Designing an antibody Fv against a Serratia immunity protein

The helical site on this contact-dependent growth inhibition system immunity protein from Serratia poses a mixed chemical problem. Tryptophan, leucine and isoleucine lie among acids, amides and long basic side chains, so a binder has to cover nonpolar surface while finding partners for the polar groups it buries. All structures and binding effects described here are computed predictions, not measurements.

Target sequence: MMQEYPLLDNLMGGYFNQDADLISGSTELEGMIDYYLQGASENLLWGLLEEMNNFQIAHAADLDVAFAERYPSESDVSPVKEFLDIFRQRIKAKLA

Starting Fv: VH: EVQLQESGPSLVKPSQTLSLTCSVTGDSITNGKWSWIRKFPGNKLEYMGYIFGAGSTYYHPSLKSRISITRDTSKNQHYLQLSSVTTEDTATYYCANMFKGYWGEGTLVTVSA VL: DIVLTQSPATLSVTPGDSVSLSCRASQSVEDFLHWYQQKSHESPRLLIKYASELESGIPSRFSGSGSGTDFTLSINSVETEDFGMYFCQQSFYQPYTFGGGTKLEIK

Computed backbone of the complex, before any changes:
């Protein structure tokens, strides 16, 4: 069964796609993340944390494969675990 | 200073619906996850569920058929309803925003004939 | 469900002792592990969030460590106001769960 991840889908499709450097003005992961976060509401940040956690636990054995299958036309962010760790850390810092 | 206060009846008969109100002052309930937690006799804590965002809810799977969490943003209140209660639902009920560390004082609800 | 197992169930100490309380998760919760104190007739009080981040207003004698499945709450030089129940809680995966608690009591 395909689980729904609307916030993660929007993040990847809208910001972490083949134009990510143009959208963010950065070629570095942290800059792309910070660009996305500058406009994110508290509720969006909480929802995104939950979706990232849910995706990771649902695909613990095949995280990179599952992420690539869901986002085949978006930025390659492998290793996905590292991407999620960095993203979640910056989300938590902004929520603080 | 943010304050949370639970209110509602302290005694409910089996098969009835337990209804509680959480009144919040000092912060808006439109942001974050606003939760209900209960503490059973014997110090066991159970996370019951939450409401957040535009009114999205999450419920503990064991309660899903009996629980409803709602809110009234104009009153800055959120509500717990738990239907078909039994004596096993006797507990102290807390409302909370756990990430922000906000907890109400708790209200003991006894389910007894 | 992610089960959090706390040990010991009861820890009897004299004020001034330093202690460690353990919380073990049945599967990884990353650093989404939080520590609460609950004294008799009080609401839970958040001490540590995300395994090691001390909450504002909590004395520095409290600290947290760990990630993944094994977590520790440390209290350096226990004070009389520290006696009570301590719970760990995970927010990594729903349903969010609490440990069974450790009672810190005077010897």
């Amino acid at each position: 069964m395909m689980q729904e991840y609307p916030l993660l889908d929007n993040l990847m499709g809208g910001y972490f796609n083949q134009d990510a450097d143009l959208i963010s003005g950065s070629t570095e992961l942290e800059g792309m993340i910070d660009y996305y976060l500058q406009g994110a509401s508290e509720n969006l940040l909480w929802g995104l944390l939950e979706e990232m956690n849910n995706f990771q636990i649902a695909h613990a054995a095949d995280l990179d494969v599952a992420f690539a299958e869901r986002y085949p036309s978006e930025s390659d962010v492998s290793p996905v675990k590292e991407f999620l760790d960095i993203f979640r850390q910056r989300i938590k810092a902004k929520l603080a | 200073e943010v304050q949370l206060q639970e209110s509602g009846p302290s005694l409910v008969k089996p098969s009835q619906t337990l209804s509680l109100t959480c009144s919040v002052t000092g912060d808006s309930i439109t942001n974050g996850k606003w939760s209900w937690i209960r503490k059973f006799p014997g110090n066991k804590l159970e996370y019951m569920g939450y409401i957040f965002g535009a009114g999205s809810t999450y419920y503990h799977p064991s309660l899903k058929s009996r629980i409803s969490i709602t809110r009234d943003t104009s009153k800055n209140q959120h509500y717990l309803q738990l239907s078909s209660v039994t004596t096993e639902d006797t507990a102290t009920y807390y409302c909370a925003n756990m990430f922000k560390g906000y907890w109400g004082e708790g209200t003991l609800v006894t389910v007894s004939a | 469900d992610i089960v959090l197992t706390q040990s010991p169930a009861t820890l009897s100490v004299t004020p001034g002792d330093s202690v460690s309380l353990s919380c073990r998760a049945s599967q990884s919760v990353e650093d989404f592990l939080h520590w609460y104190q609950q004294k008799s007739h009080e609401s839970p009080r958040l001490l540590i969030k995300y395994a090691s981040e001390l909450e504002s207003g909590i004395p520095s004698r409290f600290s947290g460590s760990g990630s993944g499945t094994d977590f520790t709450l440390s209290i350096n030089s226990v004070e009389t106001e520290d006696f009570g129940m301590y719970f760990c809680q995970q927010s990594f995966y729903q349903p969010y769960t609490f440990g069974g608690g450790t009672k810190l009591e005077i010897k």

Residues are numbered sequentially along each chain, not by an antibody scheme. In the starting model, the heavy chain meets target E42, N43, W46 and G47, the light chain covers target N53, Q56, I57, K81, R88 and K92, and both reach target E50. Each variant is built on and compared with the parent, the best design so far.

If you make heavy-chain N31L and K33Y in this binder, predicted binding goes down sharply. In the parent's CDR-H1, N31 grazes target E42 and N43, and K33 forms a salt bridge with target E50. The variant cannot be placed reliably on the target, so its contacts are unknown, and neither mutation can be blamed alone.

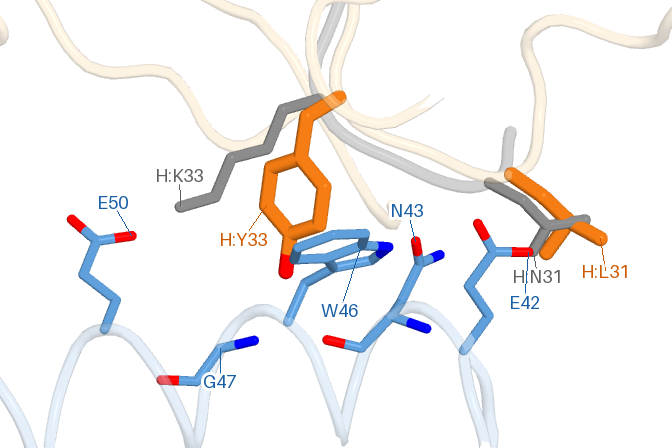
Heavy-chain N31L and K33Y overlaid on the parent's pose near target E42, N43, W46, G47 and E50, with old side chains gray, new ones orange and target residues blue. Only one of the repeated predictions is pictured each time, with dashes for its possible hydrogen bonds; a bond that most other predictions lack is treated as absent in the text.

When heavy-chain F99H and light-chain S91T are introduced, the modelled complex is much tighter. In CDR-H3, histidine rests against target W46 as phenylalanine did, and in CDR-L3, threonine skims target N53 as serine did. Light-chain F32 gains packing against target K92. A more polar ring may suit the charged surroundings of W46, or threonine may steady its loop, but the two effects cannot be separated. Both mutations are carried forward.

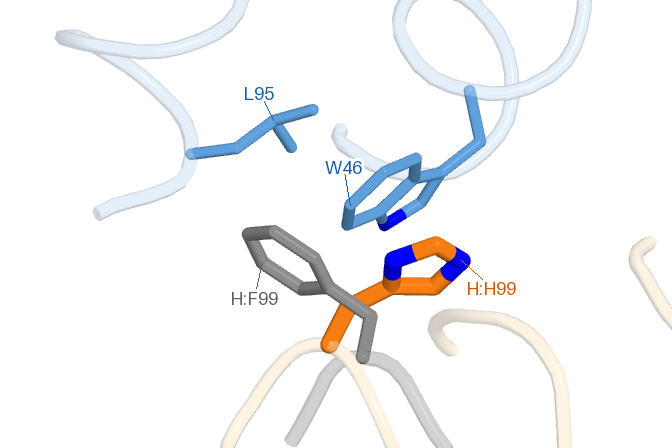
Heavy-chain F99H with target W46 and L95.

Light-chain Y93S is predicted to bind better. This CDR-L3 tyrosine lies against target I57, which serine hardly reaches, and light-chain F32 loses its packing against target K92. The ring appears dispensable, although the contacts do not explain the gain. This variant becomes the parent.

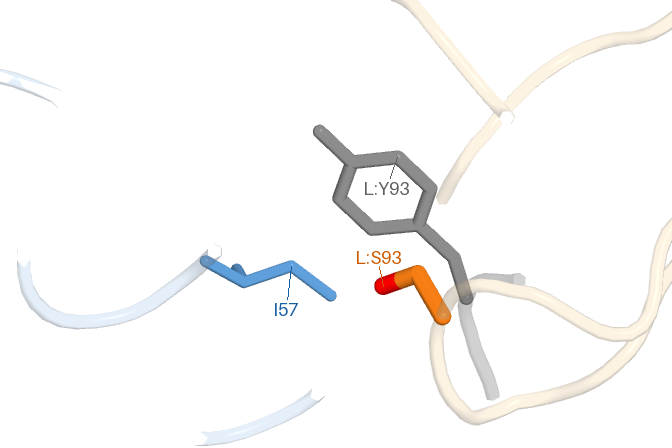
Light-chain Y93S beside target I57.

Carrying heavy-chain F52S, the binder is expected to bind about like the parent. The CDR-H2 ring covers target N43, W46 and G47, whereas serine makes no lasting contact, and light-chain Q94 loses its hydrogen bond to target E50. New contacts may compensate: heavy-chain A54 meets target N43, and the light-chain F92 backbone hydrogen-bonds to target N53. The parent keeps F52.

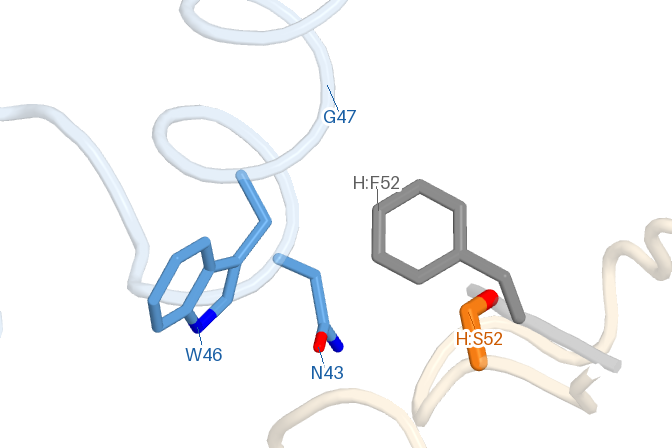
Heavy-chain F52S with target N43, W46 and G47.

If you make heavy-chain K33P and F52S together, computed binding goes down. Proline lies against target W46 but gives up lysine's salt bridge to target E50, and serine again abandons the ring's contacts. Since F52S alone changes little, K33P is the likely cost, through the lost charge or a constrained backbone.

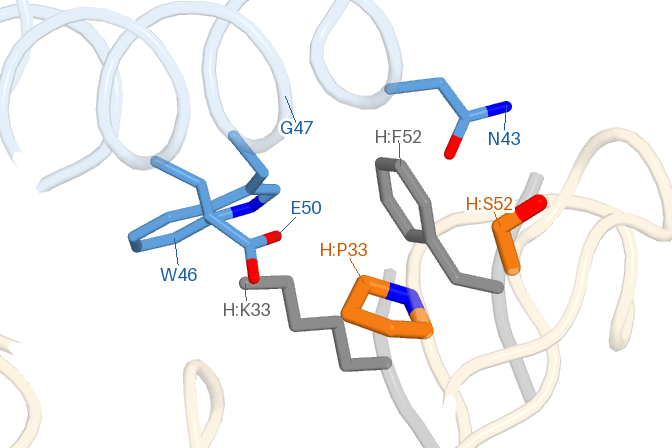
Heavy-chain K33P and F52S with target N43, W46, G47 and E50.

When heavy-chain G32Y and light-chain Y50E are introduced, the predicted complex is much weaker. In the parent, the G32 backbone hydrogen-bonds to target N43, and light-chain Y50 in CDR-L2 leans on target K92. No dependable binding arrangement emerges for the variant. Crowding at the glycine and loss of the light-chain ring are both plausible causes.

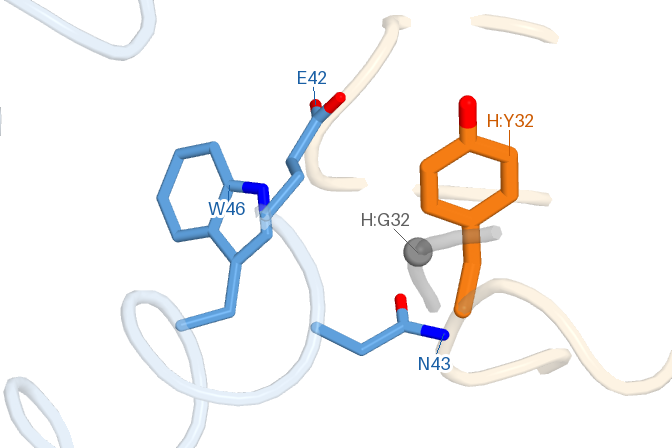
Heavy-chain G32Y near target E42, N43 and W46.

For light-chain F92V, the prediction is far worse binding. The CDR-L3 phenylalanine spans target N53 and I57, and with valine the binder's position becomes uncertain. A short, branched side chain probably cannot replace the ring's reach and flat face.

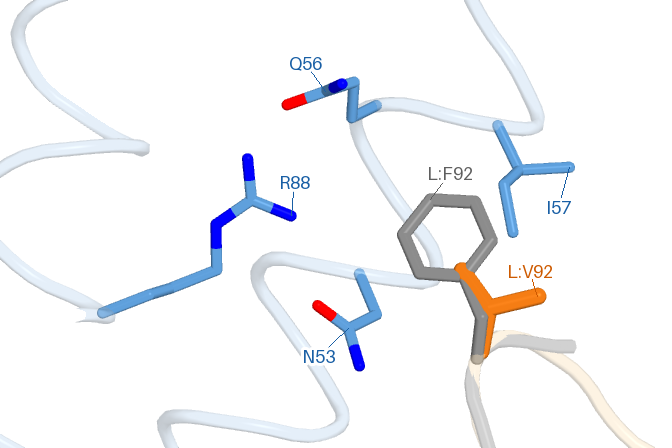
Light-chain F92V with target N53, Q56, I57 and R88.

Carrying heavy-chain N31G, the binder is predicted to bind far worse than the parent. Asparagine only brushes target E42 and N43, and glycine still brushes N43, so contacts explain little. Glycine may loosen CDR-H1, where the flanking T30 and G32 make backbone hydrogen bonds to target N43.

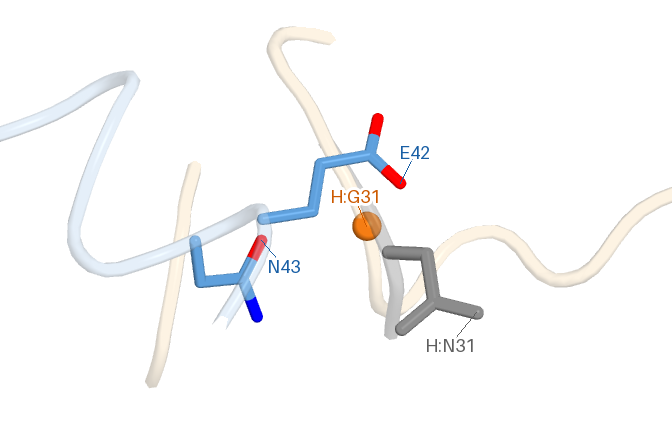
Heavy-chain N31G beside target E42 and N43.

If you make heavy-chain F52Y, modelled binding goes down. Phenylalanine covers target N43, W46 and G47, but tyrosine retains only G47. The added hydroxyl may shift the ring or be costly to bury. Lost packing alone is an unlikely explanation, because serine is tolerated here.

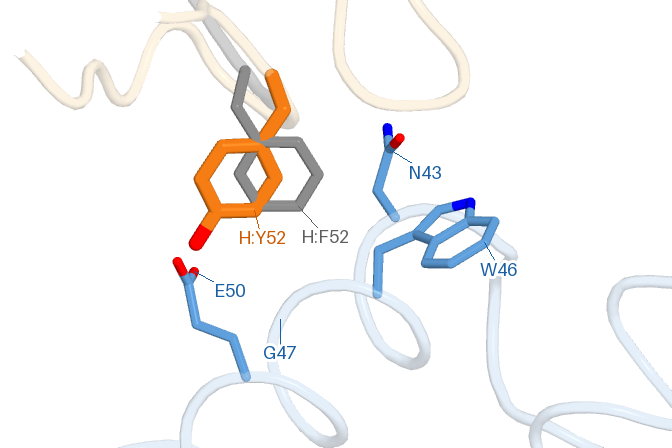
Heavy-chain F52Y with target N43, W46, G47 and E50.

When light-chain F92I is introduced, the computed complex is much weaker. Isoleucine keeps the packing against target N53 but loses I57. Nearby, light-chain F32 trades target R88 for L49, and light-chain E30 gains a salt bridge to target R88. As with valine, being hydrophobic seems insufficient without the ring's shape.

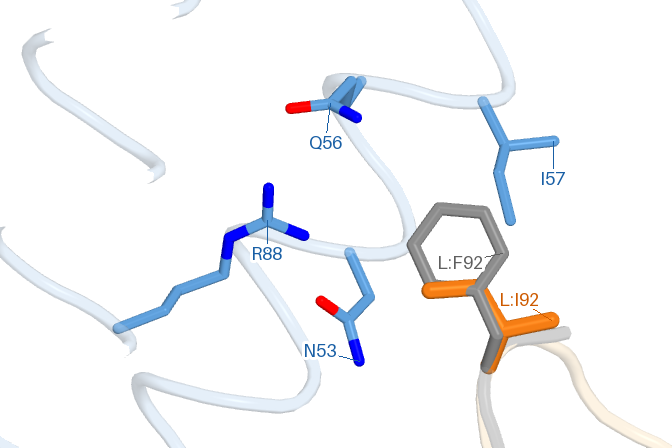
Light-chain F92I with target N53, Q56, I57 and R88.

Heavy-chain G32A with light-chain Y50F is predicted to be far worse. Alanine preserves the backbone hydrogen bond to target N43, and phenylalanine keeps target K92 while adding W46. Hydrogen bonds also appear from the heavy-chain N31 backbone to target N43 and from light-chain Y96 to target E50. However, heavy-chain K100 loses its salt bridge to target E42, heavy-chain F52 leaves target W46, and light-chain F32 trades target R88 for L49. Two small mutations seem to reseat the interface, and the new contacts do not repay the loss.

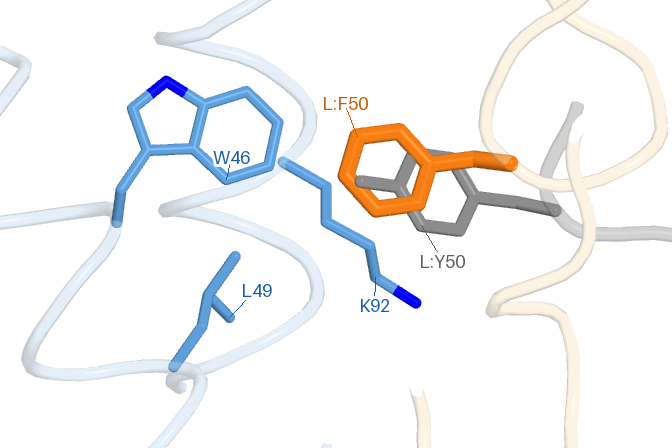
Light-chain Y50F with target W46, L49 and K92.

Carrying light-chain Y50G and F92L, the binder is expected to bind far worse than the parent. The mutations remove one ring from target K92 and another from target N53 and I57, and the model finds no convincing placement. The result fits a need for aromatic packing without showing which loss matters more.

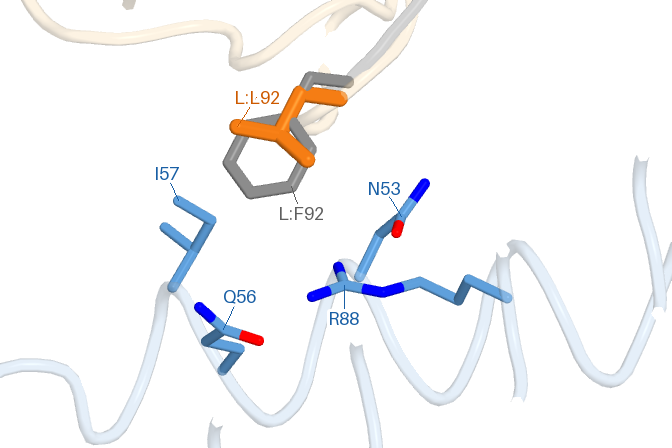
Light-chain F92L with target N53, Q56, I57 and R88.

If you make heavy-chain F52G, predicted binding goes down. Like serine, glycine gives up target N43, W46 and G47, and the hydrogen bond from light-chain Q94 to target E50 disappears. The replacement contacts seen with F52S alone are absent, which may account for the difference.

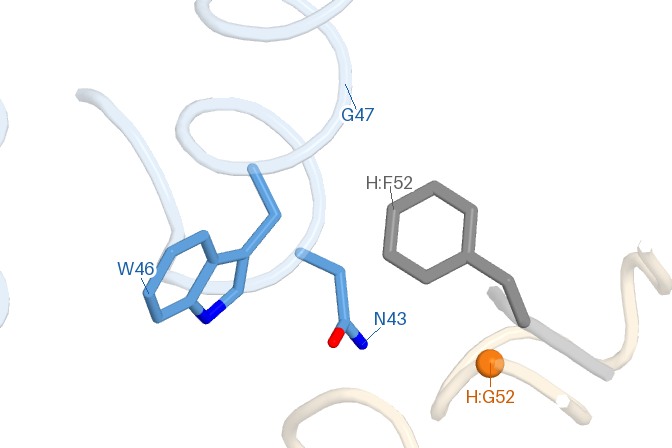
Heavy-chain F52G with target N43, W46 and G47.

When heavy-chain T30I and G53P are introduced, the modelled complex is much weaker. The backbone hydrogen bond from position 30 to target N43 dwindles to a glancing contact. Proline presses against N43, which glycine only grazed, while heavy-chain F52 loses target N43 and G47. Either mutation could be distorting the loops around this asparagine.

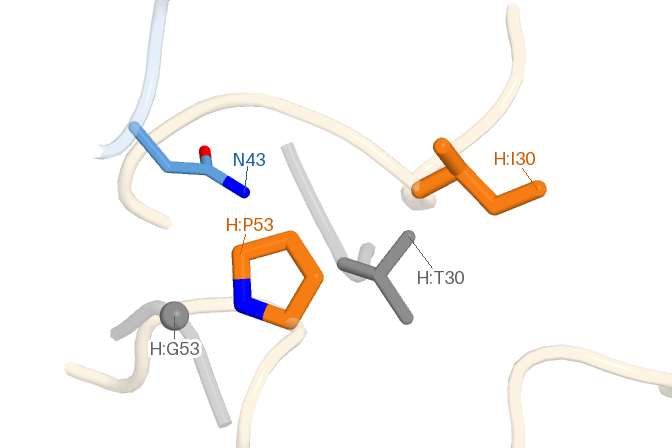
Heavy-chain T30I and G53P around target N43.

For heavy-chain N31L with M98I, the prediction is better binding. Leucine touches target E42 and N43 as lightly as asparagine did, and neither residue at CDR-H3 position 98 holds a steady target contact. The contacts leave the gain unexplained, though an effect on loop shape is possible. Both mutations join the parent.

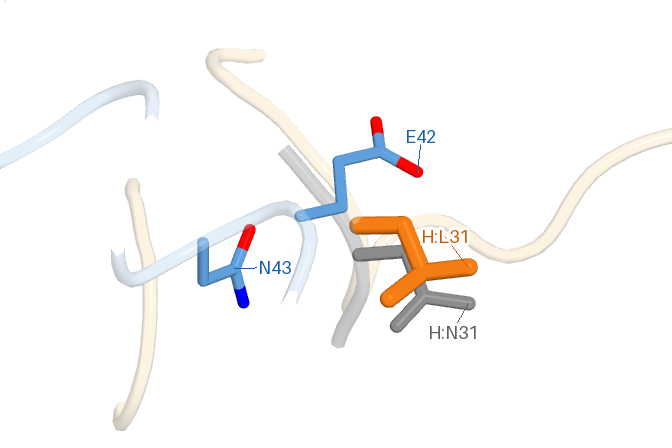
Heavy-chain N31L beside target E42 and N43.

Carrying heavy-chain K33Y and F52N, the binder is predicted to bind worse than the parent. Tyrosine replaces the salt bridge to target E50 with packing against W46 and a hydrogen bond to the G47 backbone, while asparagine loses the contacts of the F52 ring. Light-chain Q94 also lets go of target E50, and target N53 loses light-chain F32 but gains a hydrogen bond from the light-chain F92 backbone. Leaving E50 with fewer partners may be the main cost.

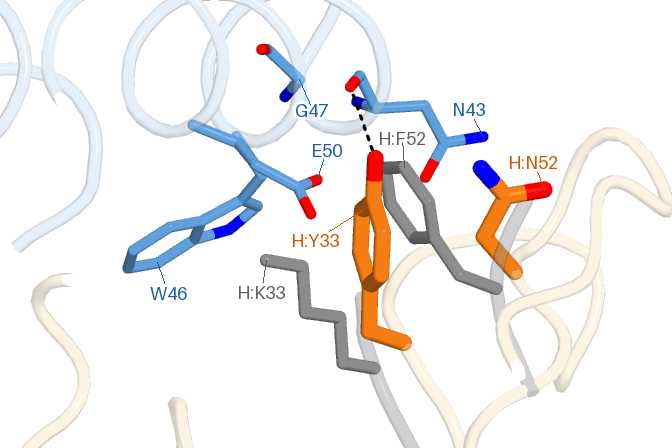
Heavy-chain K33Y and F52N with target N43, W46, G47 and E50.

If you make heavy-chain K33Y and A54E, computed binding stays about level. The salt bridge goes, but tyrosine now lies against target W46 and E50 and hydrogen-bonds to E50, which may compensate. Position 54 has no stable target contact before or after. This variant contains both heavy-chain L31 and Y33, so that pair's poor showing in the starting design appears to depend on the surrounding sequence. The parent is unchanged.

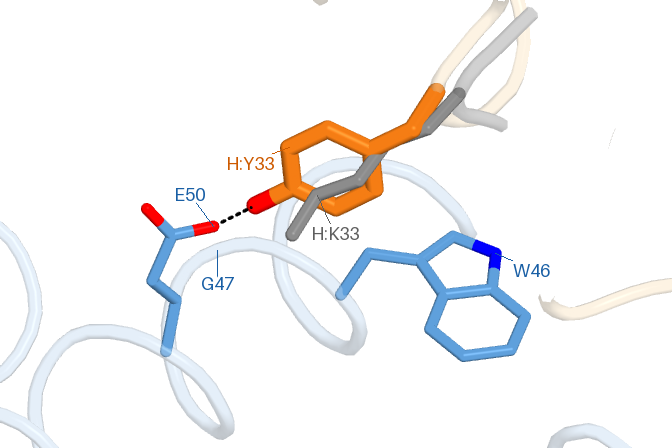
Heavy-chain K33Y with target W46, G47 and E50.

When heavy-chain Y50H and light-chain D31S are introduced, the predicted complex is much weaker. In the parent, heavy-chain Y50 hydrogen-bonds to target E50, and light-chain D31 has a hydrogen bond to target Q89 and a salt bridge to K92. The variant's placement is too uncertain to assign contacts. Histidine may fall short of the glutamate and serine lacks the charge, so either could be responsible.

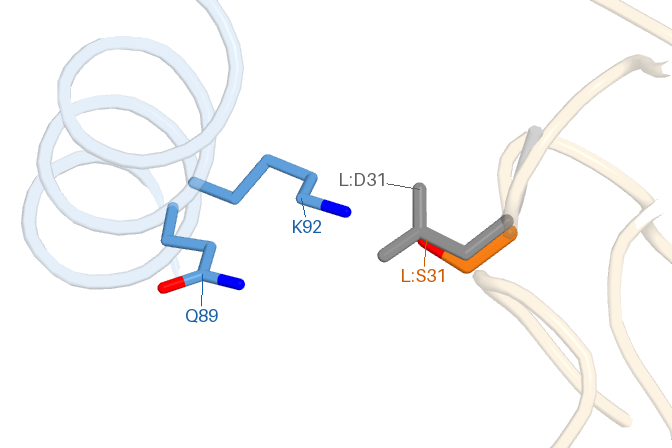
Light-chain D31S with target Q89 and K92.

The best design overall carries heavy-chain N31L, M98I and F99H with light-chain S91T and Y93S. Its interface is modelled with confidence, and it is predicted to bind far better than the start.

Final Fv: VH: EVQLQESGPSLVKPSQTLSLTCSVTGDSITLGKWSWIRKFPGNKLEYMGYIFGAGSTYYHPSLKSRISITRDTSKNQHYLQLSSVTTEDTATYYCANIHKGYWGEGTLVTVSA VL: DIVLTQSPATLSVTPGDSVSLSCRASQSVEDFLHWYQQKSHESPRLLIKYASELESGIPSRFSGSGSGTDFTLSINSVETEDFGMYFCQQTFSQPYTFGGGTKLEIK

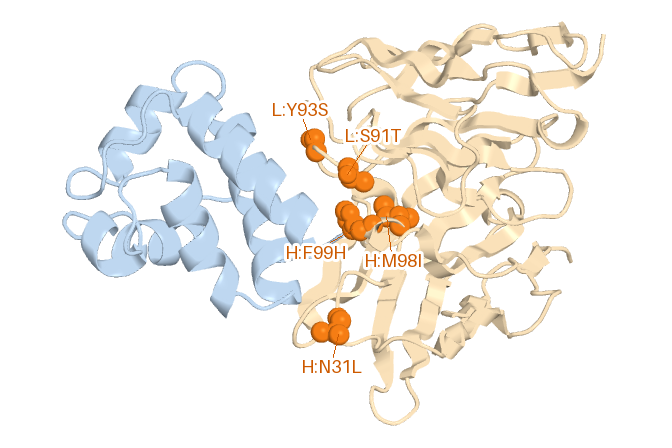
The whole final complex, with the target pale blue, the binder pale orange and side chains that differ from the start as orange spheres.

The predictions favor a binder that combines flat rings with well-placed polar partners. The clearest preference is for light-chain F92 across target N53 and I57, where branched aliphatic replacements fare badly. The favored design also keeps light-chain F32 against target L49, N53, R88 and K92, and light-chain Y50 and acidic D31 at target K92. Salt bridges link light-chain E30 to target K81 and heavy-chain K100 to target E42. Target E50 is met by donors at heavy-chain K33 and Y50 and light-chain Q94, and tyrosine at heavy-chain 33 appears acceptable when it still bonds to that glutamate.

Near target W46, the predictions favor heavy-chain H99, tested only together with light-chain T91, and phenylalanine or serine over tyrosine or glycine at heavy-chain 52. They also favor a small serine at light-chain 93 and the aliphatic heavy-chain pair L31 and I98, though these make little or no contact. They argue against glycine at heavy-chain 31 and proline at heavy-chain 33. On the evidence of paired mutations only, they also discourage altering heavy-chain T30, G32 and G53, where the loops fit around target N43.